An isoleucine on one of the target's helices sits in the middle of this binding site, touched by all three CDR loops of the starting nanobody. The target is a DUF507 domain-containing protein from Bacteria division TA06, possibly just one domain of it.

Target sequence: MTSPIDRLKEIVDATCEELRYGNVSRAEAEELVQNVRREAERLIPDQMETYDLIYEARFRRLIEQFIDSQTRERASES

Starting nanobody: QVQLQESGGGLVQAGGSLRLSCAASGSISPFLGMGWYRQAPGKQRELVAHSIDDGANIYADSVKGRFTISRDNAKNTVYLQMNSLKPEDTAVYYCNAIQDDDDFGLQQYWGQGTQVTVSS

This is the structural model for those sequences.
């Protein structure tokens, strides 16, 4: 049986991959991040302060680097 | 066991600078984040700055533009460059490191603290 933290790691990894490679919009990215946070609250409710510290910063960087940047690049190419 | 050793604290005049260091030992795994909290007498411990692996650096509003966090990955060491120090920066500064532990989830480790005193 997969532990709650192992399950969370799977969900976080899948979301990071989608943010990097999935060509999602900023709005779709925000929904993905919000969904991960809801799952985290279910899986590790007593560690959400630490979750927010680590993963808010990580997801913000990924969105800025891969989604906001790519959107601007595609717009300028067309 | 993970151990964090702070150094670089001391007494400094307002407007001066200090550089804090925190070396981590006893870990074979990388840290998800390393950073600094502080606690002044009679106050709650507060986040000062945190360097998040694969993420943005975090700063408290009160220190933005004056403090800079950095890491040396080869030495498992985090640094806090503190410039333009003010008396209200006086506190004990604690190093913090966070790891993902397969058995215990998101684990935090704390140093013993180093005193920073800023005189006017």
């Amino acid at each position: 049986m997969t532990s709650p933290i192992d399950r969370l790691k799977e969900i976080v990894d899948a979301t990071c991959e989608e943010l990097r490679y999935g060509n999602v919009s900023r709005a779709e990215a925000e929904e993905l991040v919000q969904n991960v946070r809801r799952e985290a609250e279910r899986l590790i409710p007593d560690q959400m302060e630490t979750y927010d510290l680590i993963y808010e910063a990580r997801f913000r960087r990924l969105i800025e680097q891969f989604i906001d940047s790519q959107t601007r690049e595609r717009a300028s190419e067309s | 066991q993970v151990q964090l050793q702070e150094s670089g604290g001391g007494l400094v005049q307002a407007g001066g600078s200090l550089r804090l260091s925190c070396a981590a030992s006893g870990s074979i795994s990388p840290f998800l984040g390393m950073g600094w909290y502080r606690q002044a007498p009679g106050k709650q411990r507060e986040l000062v700055a945190h360097s998040i692996d694969d993420g943005a650096n975090i700063y408290a509003d009160s220190v933005k533009g004056r403090f800079t966090i950095s890491r040396d990955n080869a030495k498992n060491t985090v640094y806090l460059q503190m410039n333009s120090l003010k008396p209200e920066d006086t506190a004990v500064y604690y190093c913090n490191a966070i790891q993902d532990d397969d058995d215990f989830g998101l684990q935090q480790y704390w140093g013993q603290g180093t005193q920073v005193t800023v005189s006017s």

Every structure and outcome here comes from computational prediction, with nothing measured at the bench. Numbering runs sequentially along each chain, without an antibody scheme, and residues belong to the binder unless identified as the target's. Each candidate is built from and compared with the parent sequence, the best design so far.

What's Asp54Tyr in CDR2 likely to do to binding? Likely diminish it greatly, by the prediction. Asp54 hydrogen-bonds through its backbone to target Arg61, but with tyrosine the nanobody cannot be placed reliably. A bulky neutral ring may suit this arginine-rich patch less than a small acid does.

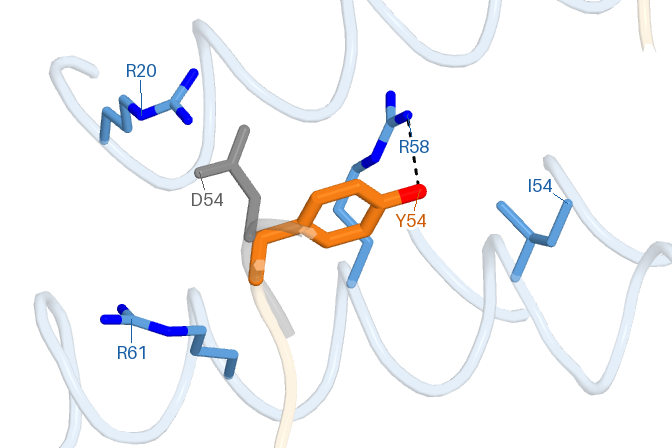
Asp54Tyr is shown with the old side chain gray, the new one orange, and target Arg20, Ile54, Arg58 and Arg61 blue. These views use one predicted model apiece and draw its polar contacts as dashes; the text goes by what most predictions agree on, which may be fewer bonds.

Are Gly33Arg, Ile52Glu and Phe104Ser together likely to strengthen binding? No, they are predicted to weaken it severely. In the parent sequence, Gly33 grazes target Ile54, Ile52 rests on target Ile54 and Ala57, and the Phe104 backbone bonds to target Gln47. The candidate yields no trustworthy complex, perhaps because long charged side chains crowd a nonpolar surface.

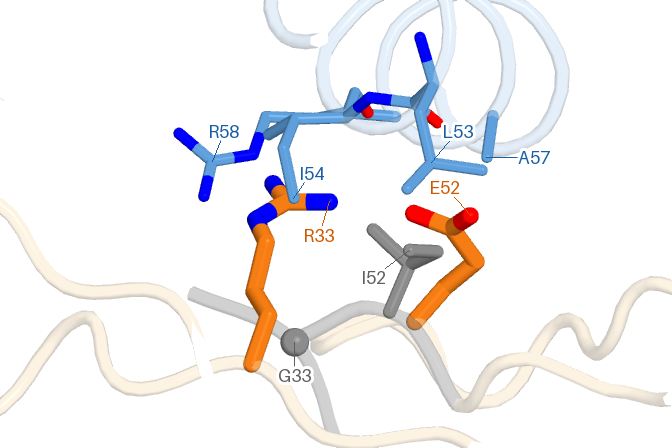
Ile52Glu and Gly33Arg are overlaid on the earlier pose, near target Ile54, Ala57 and Arg58.

Is Leu106Phe in CDR3 a neutral change as far as binding goes? No, it's predicted to be beneficial. Leucine lies against target Thr50, Tyr51 and Tyr55 and makes a backbone hydrogen bond to target Gln47. Phenylalanine keeps all this and adds packing against target Ile44, Gln47 and Ile54. The ring seems to fill this pocket better, outweighing lost polar contacts at Asp54 and Asp102. Phe106 is carried forward.

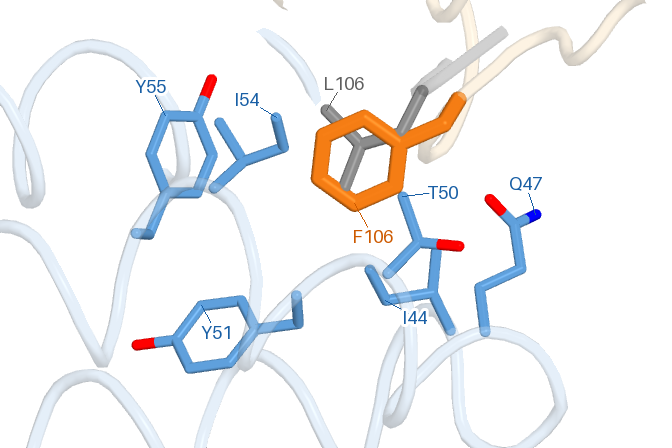
Leu106Phe sits among target Ile44, Gln47, Thr50, Tyr51, Ile54 and Tyr55.

What are Asp103Met, Phe104Trp and Phe106Gln likely to do? Sharply diminish predicted binding, leaving no dependable model of the complex. Asp103 has no lasting contact to lose and Phe104 only light ones, so the main suspect is replacing the pocket's ring with a polar amide.

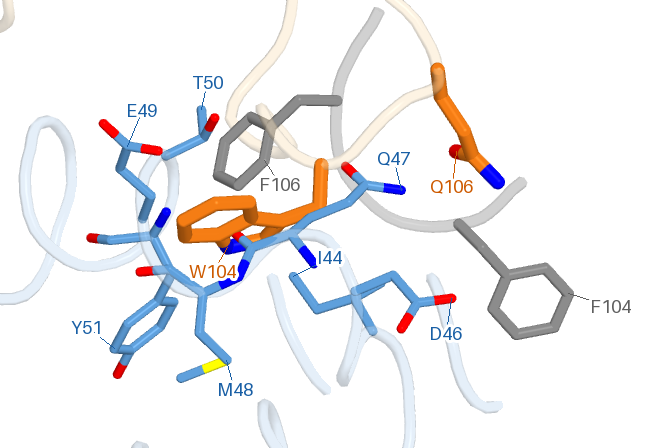
Phe104Trp and Phe106Gln are laid onto the earlier pose, beside target Ile44, Gln47 and Tyr51.

Are Phe104Ala, Gly105Asn and Phe106Trp likely to strengthen binding? No, the prediction is that they weaken it. Positions 104 and 105 skim the target before and after. Trp106 still occupies the pocket but lacks the backbone bond to target Gln47, while Leu32 and Ile98 lose their packing against target Ile54. The larger ring may shift the loop.

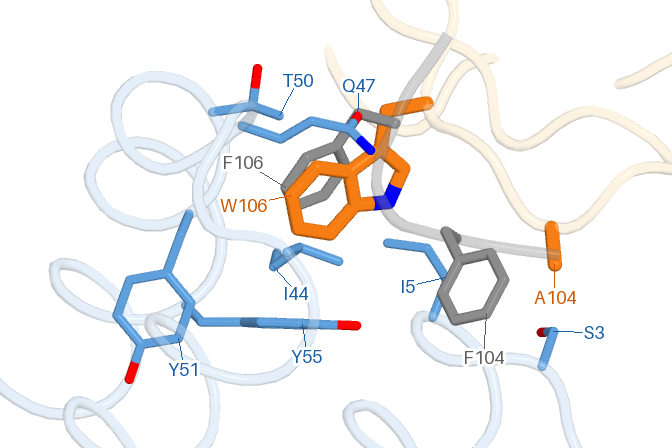
Phe106Trp and Phe104Ala appear with target Ile5, Ile44, Gln47, Tyr51 and Tyr55.

Is Ile52Tyr a neutral change? Yes, about neutral as modelled. Isoleucine now only brushes the target, whereas tyrosine lies against target Leu53, Ile54 and Arg61 and hydrogen-bonds to that leucine's backbone. Ile58 loses its own packing there, which may offset the gain. The parent sequence stays.

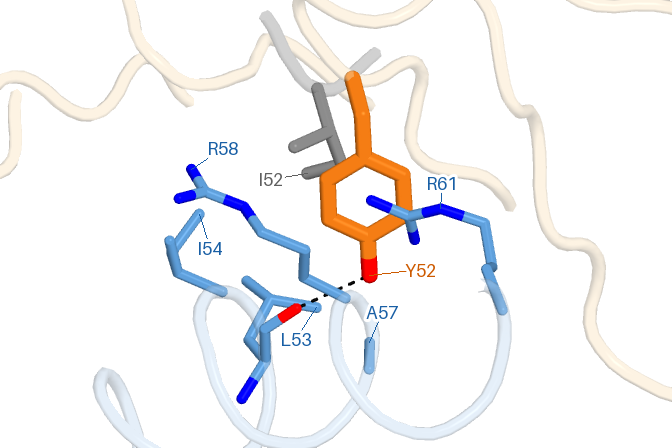
Ile52Tyr faces target Leu53, Ile54, Ala57, Arg58 and Arg61.

What are Ile52Asp, Ala56Gly and Gln108His likely to do? Greatly enhance predicted binding. Asp52 turns a glancing contact into a salt bridge with target Arg58, and Asp54 gains one with target Arg20. Gly56 gives up most of alanine's contact with target Arg61, while His108 preserves glutamine's hydrogen bond to target Thr50. Charge pairing is a plausible cause, although this candidate cannot separate the substitutions. All three enter the parent sequence.

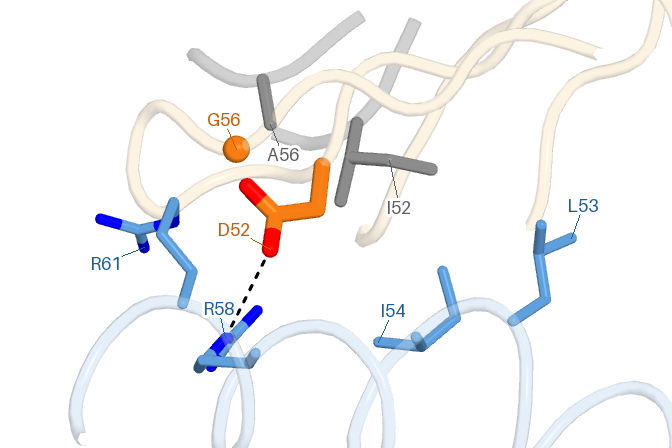
Ile52Asp and Ala56Gly are drawn with target Leu53, Ile54, Arg58 and Arg61.

Is Asp52Val likely to strengthen binding? No, it is expected to weaken it drastically. Valine trades the salt bridge to target Arg58 for packing against target Ile54, and Asp53 and Asp54 lose their bridges to target Arg58 and Arg61, respectively. This single substitution suggests that Asp52 both pairs with an arginine and positions its acidic neighbours.

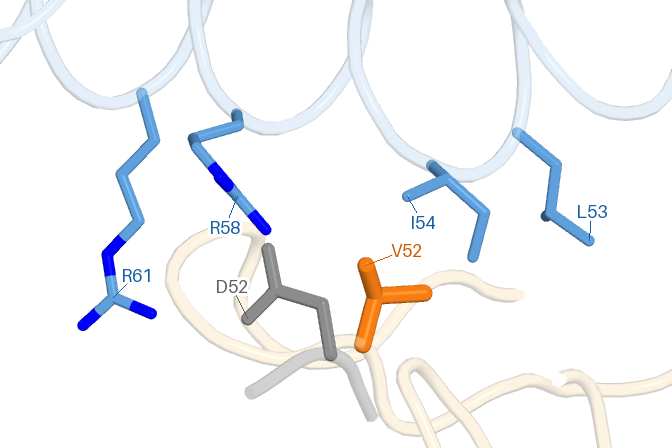
Asp52Val lies near target Leu53, Ile54, Arg58 and Arg61.

Is Ile98Pro, at the base of CDR3, neutral for binding? No, it's computed to be highly detrimental. Isoleucine contacts target Thr50 and Ile54, and proline keeps only the latter. Salt bridges from Asp53 and Asp54 also vanish, suggesting that proline's constrained backbone disturbs how the whole nanobody sits.

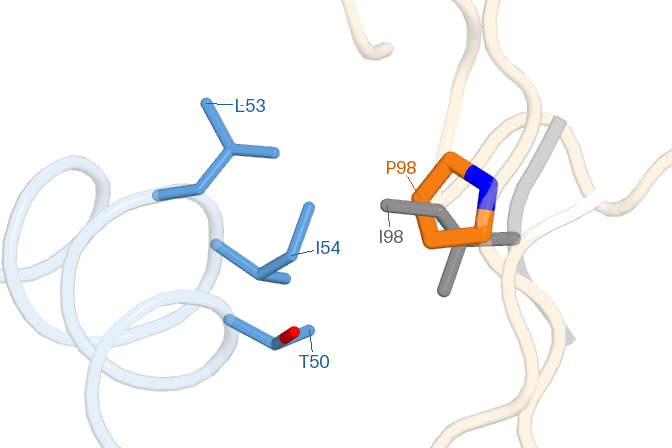
Ile98Pro is seen beside target Thr50, Leu53 and Ile54.

What are Asp52Ser, Gly56Asn and Phe106Met likely to do? Diminish modelled binding by a wide margin. Ser52 loses the bridge to target Arg58, and Met106 no longer packs against target Ile5, Ile44 or Gln47. Asn56 meets target Arg61 more fully than glycine does, apparently without making up the difference.

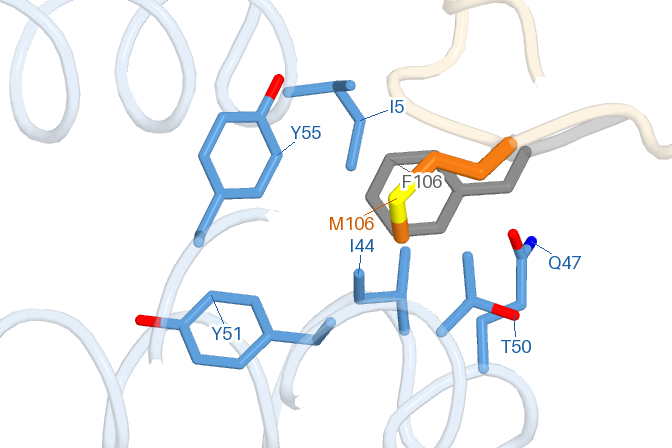
Phe106Met is shown with target Ile5, Ile44, Gln47, Tyr51 and Tyr55.

Are Gly56Met, Ile98Gln and Gly105Tyr likely to strengthen binding? No, predicted binding is far weaker, and no reliable arrangement emerges. In the parent sequence, both glycines lightly touch the target and Ile98 leans on target Thr50 and Ile54. Added bulk, lost flexibility or a polar group on a nonpolar patch could each be responsible.

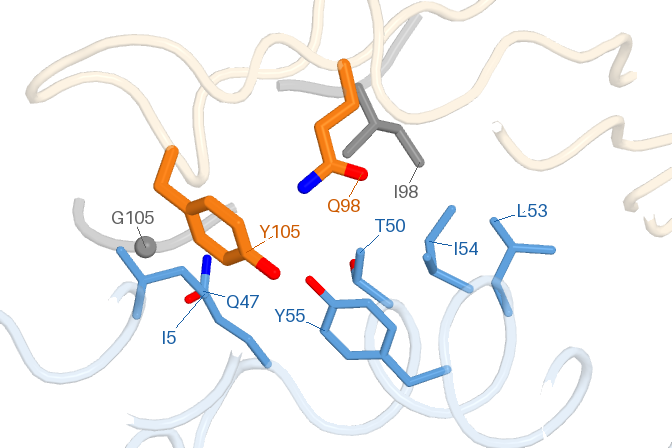
Ile98Gln and Gly105Tyr are superimposed on the earlier pose, near target Ile5, Gln47, Thr50 and Ile54.

Are Gly55Ala, Ile58Arg and Phe106Leu neutral together? No, they're very detrimental in the prediction. Ala55 takes over Ile58's contact with target Ala57, and Arg58 of the binder hydrogen-bonds to the backbone of target Leu53. Leu106 loses packing against target Ile44 and Gln47, while Asp53 and Asp54 each lose a salt bridge. A less filled pocket and poorer charge pairing may both contribute.

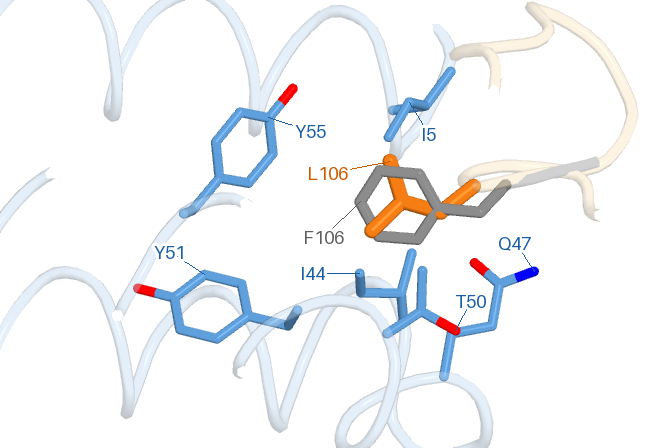
Phe106Leu appears among target Ile5, Ile44, Gln47, Tyr51 and Tyr55.

What's Asp101Asn likely to do to binding? Likely nothing, as computed. Either side chain merely grazes target Ile5, so this CDR3 charge seems dispensable. The substitution is not kept.

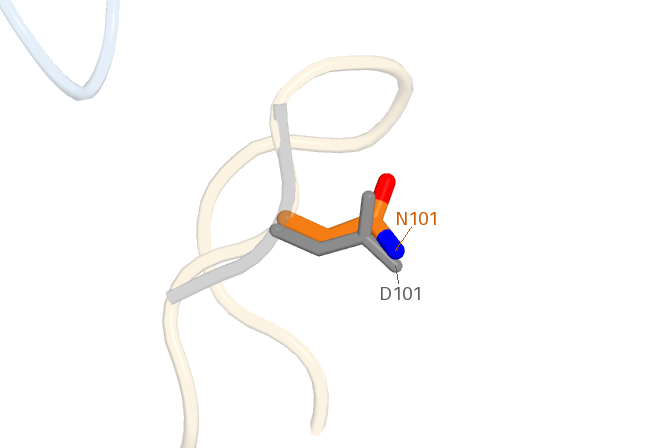
Asp101Asn is shown with no target residue close enough to draw.

Are Ile98Val, Asp102Pro and Phe104Val likely to strengthen binding? Yes, the prediction says so. Val98 touches the target more lightly than isoleucine, and Val104 retains the backbone bond to target Gln47. Pro102 gives up a hydrogen bond to target Ser3 but removes a negative charge near target Asp6. Reduced repulsion or a stiffer loop might help, since no added contact explains the gain. This candidate becomes the parent sequence.

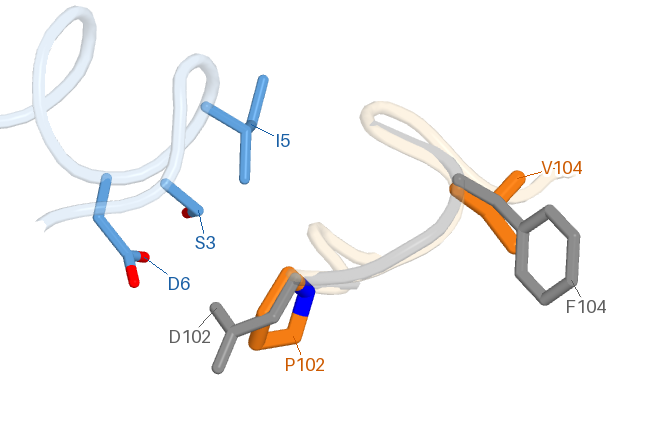
Asp102Pro and Phe104Val are drawn near target Ser3, Ile5 and Asp6.

Are Asp52Gly, Val104Tyr and Phe106Leu neutral as a set? No, they're expected to be strongly detrimental. Gly52 forfeits the bridges that aspartate now makes to target Arg58 and Arg61, and Leu106 loses packing against target Gln47, Tyr51 and Tyr55. Tyr104 keeps the backbone bond to target Gln47, making the other two substitutions likelier causes.

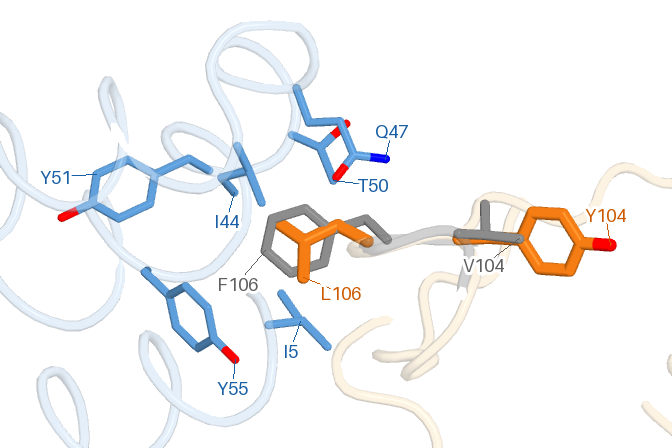
Phe106Leu and Val104Tyr lie beside target Ile5, Ile44, Gln47, Tyr51 and Tyr55.

What's Gly55Arg likely to do? Likely nothing to predicted binding. Glycine skims target Arg61, and arginine finds no stable partner. It may point into solvent, which would explain why a positive charge is tolerated here. The parent sequence is unchanged.

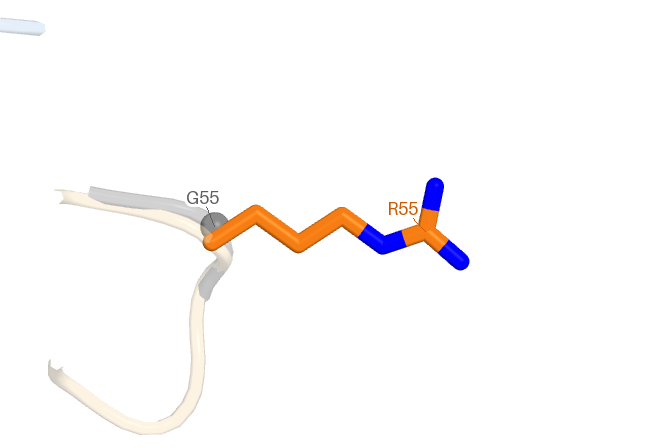
Gly55Arg appears without any target residue in drawing range.

Is Phe106Asp likely to strengthen binding? No, it is predicted to weaken it profoundly. Phenylalanine nestles among target Ile5, Ile44, Gln47, Thr50, Tyr51 and Tyr55, whereas aspartate gives no convincing complex. A short carboxylate would presumably leave this largely nonpolar pocket unfilled and be costly to bury.

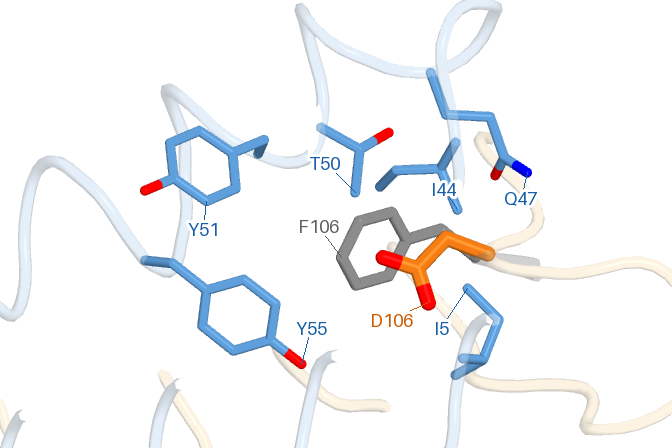
Phe106Asp is shown with target Ile5, Ile44, Gln47, Thr50, Tyr51 and Tyr55.

Is Gly105Leu a neutral change? No, it's detrimental as modelled. Glycine brushes target Ile5 and Gln47, while leucine presses against target Ile5 and Ile44. These contacts don't explain the loss; perhaps the loop needs glycine's backbone freedom.

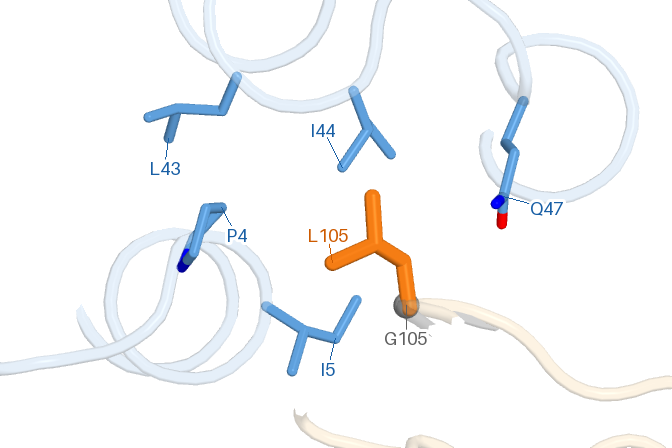
Gly105Leu sits near target Pro4, Ile5, Leu43, Ile44 and Gln47.

What are Leu32Val, Gly33Ser and Asp52Gln likely to do? Diminish computed binding steeply. Both CDR1 positions go from light contact to packing against target Ile54, which Gln52 also meets. Glutamine hydrogen-bonds to target Arg61 and the backbone of target Leu53, but aspartate's salt bridges are gone. Neutral hydrogen bonds seem a poor replacement, and the candidate is dropped.

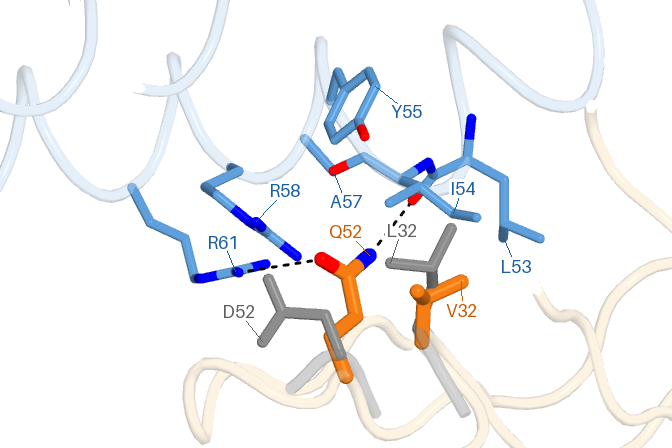
Asp52Gln and Leu32Val face target Leu53, Ile54, Arg58 and Arg61.

The best design overall is the candidate that adds Ile98Val, Asp102Pro and Phe104Val to the earlier Leu106Phe, Ile52Asp, Ala56Gly and Gln108His. It is predicted to bind far better than the starting nanobody, with a confidently modelled interface.

Final sequence: QVQLQESGGGLVQAGGSLRLSCAASGSISPFLGMGWYRQAPGKQRELVAHSDDDGGNIYADSVKGRFTISRDNAKNTVYLQMNSLKPEDTAVYYCNAVQDDPDVGFQHYWGQGTQVTVSS

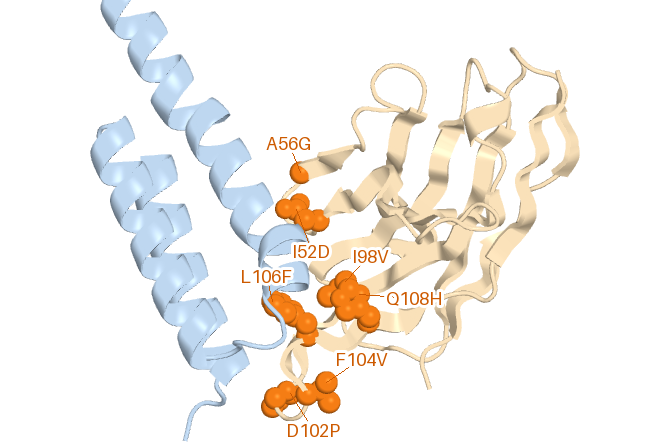
The whole final complex shows the target pale blue, the binder pale orange, and side chains that differ from the start as orange spheres.

Against this target, the predictions favor two anchors. One is a run of short acids in CDR2, where Asp52, Asp53 and Asp54 pair with the target's cluster of Arg20, Arg58 and Arg61. The other is Phe106 in CDR3, filling the pocket lined by target Ile5, Ile44, Tyr51 and Tyr55. In support, the backbones of positions 104 and 106 bond to target Gln47, His108 bonds to target Thr50, and His50 and framework Leu47 cover target Leu53.

The predictions tolerate Asn101 and Arg55, but disfavor losing aspartate at 52, tyrosine at 54, proline at 98 and leucine at 105. Every candidate that replaces Phe106 also fares worse, though only leucine and aspartate are compared with it in isolation. Extra packing elsewhere is not expected to repay the loss of either anchor.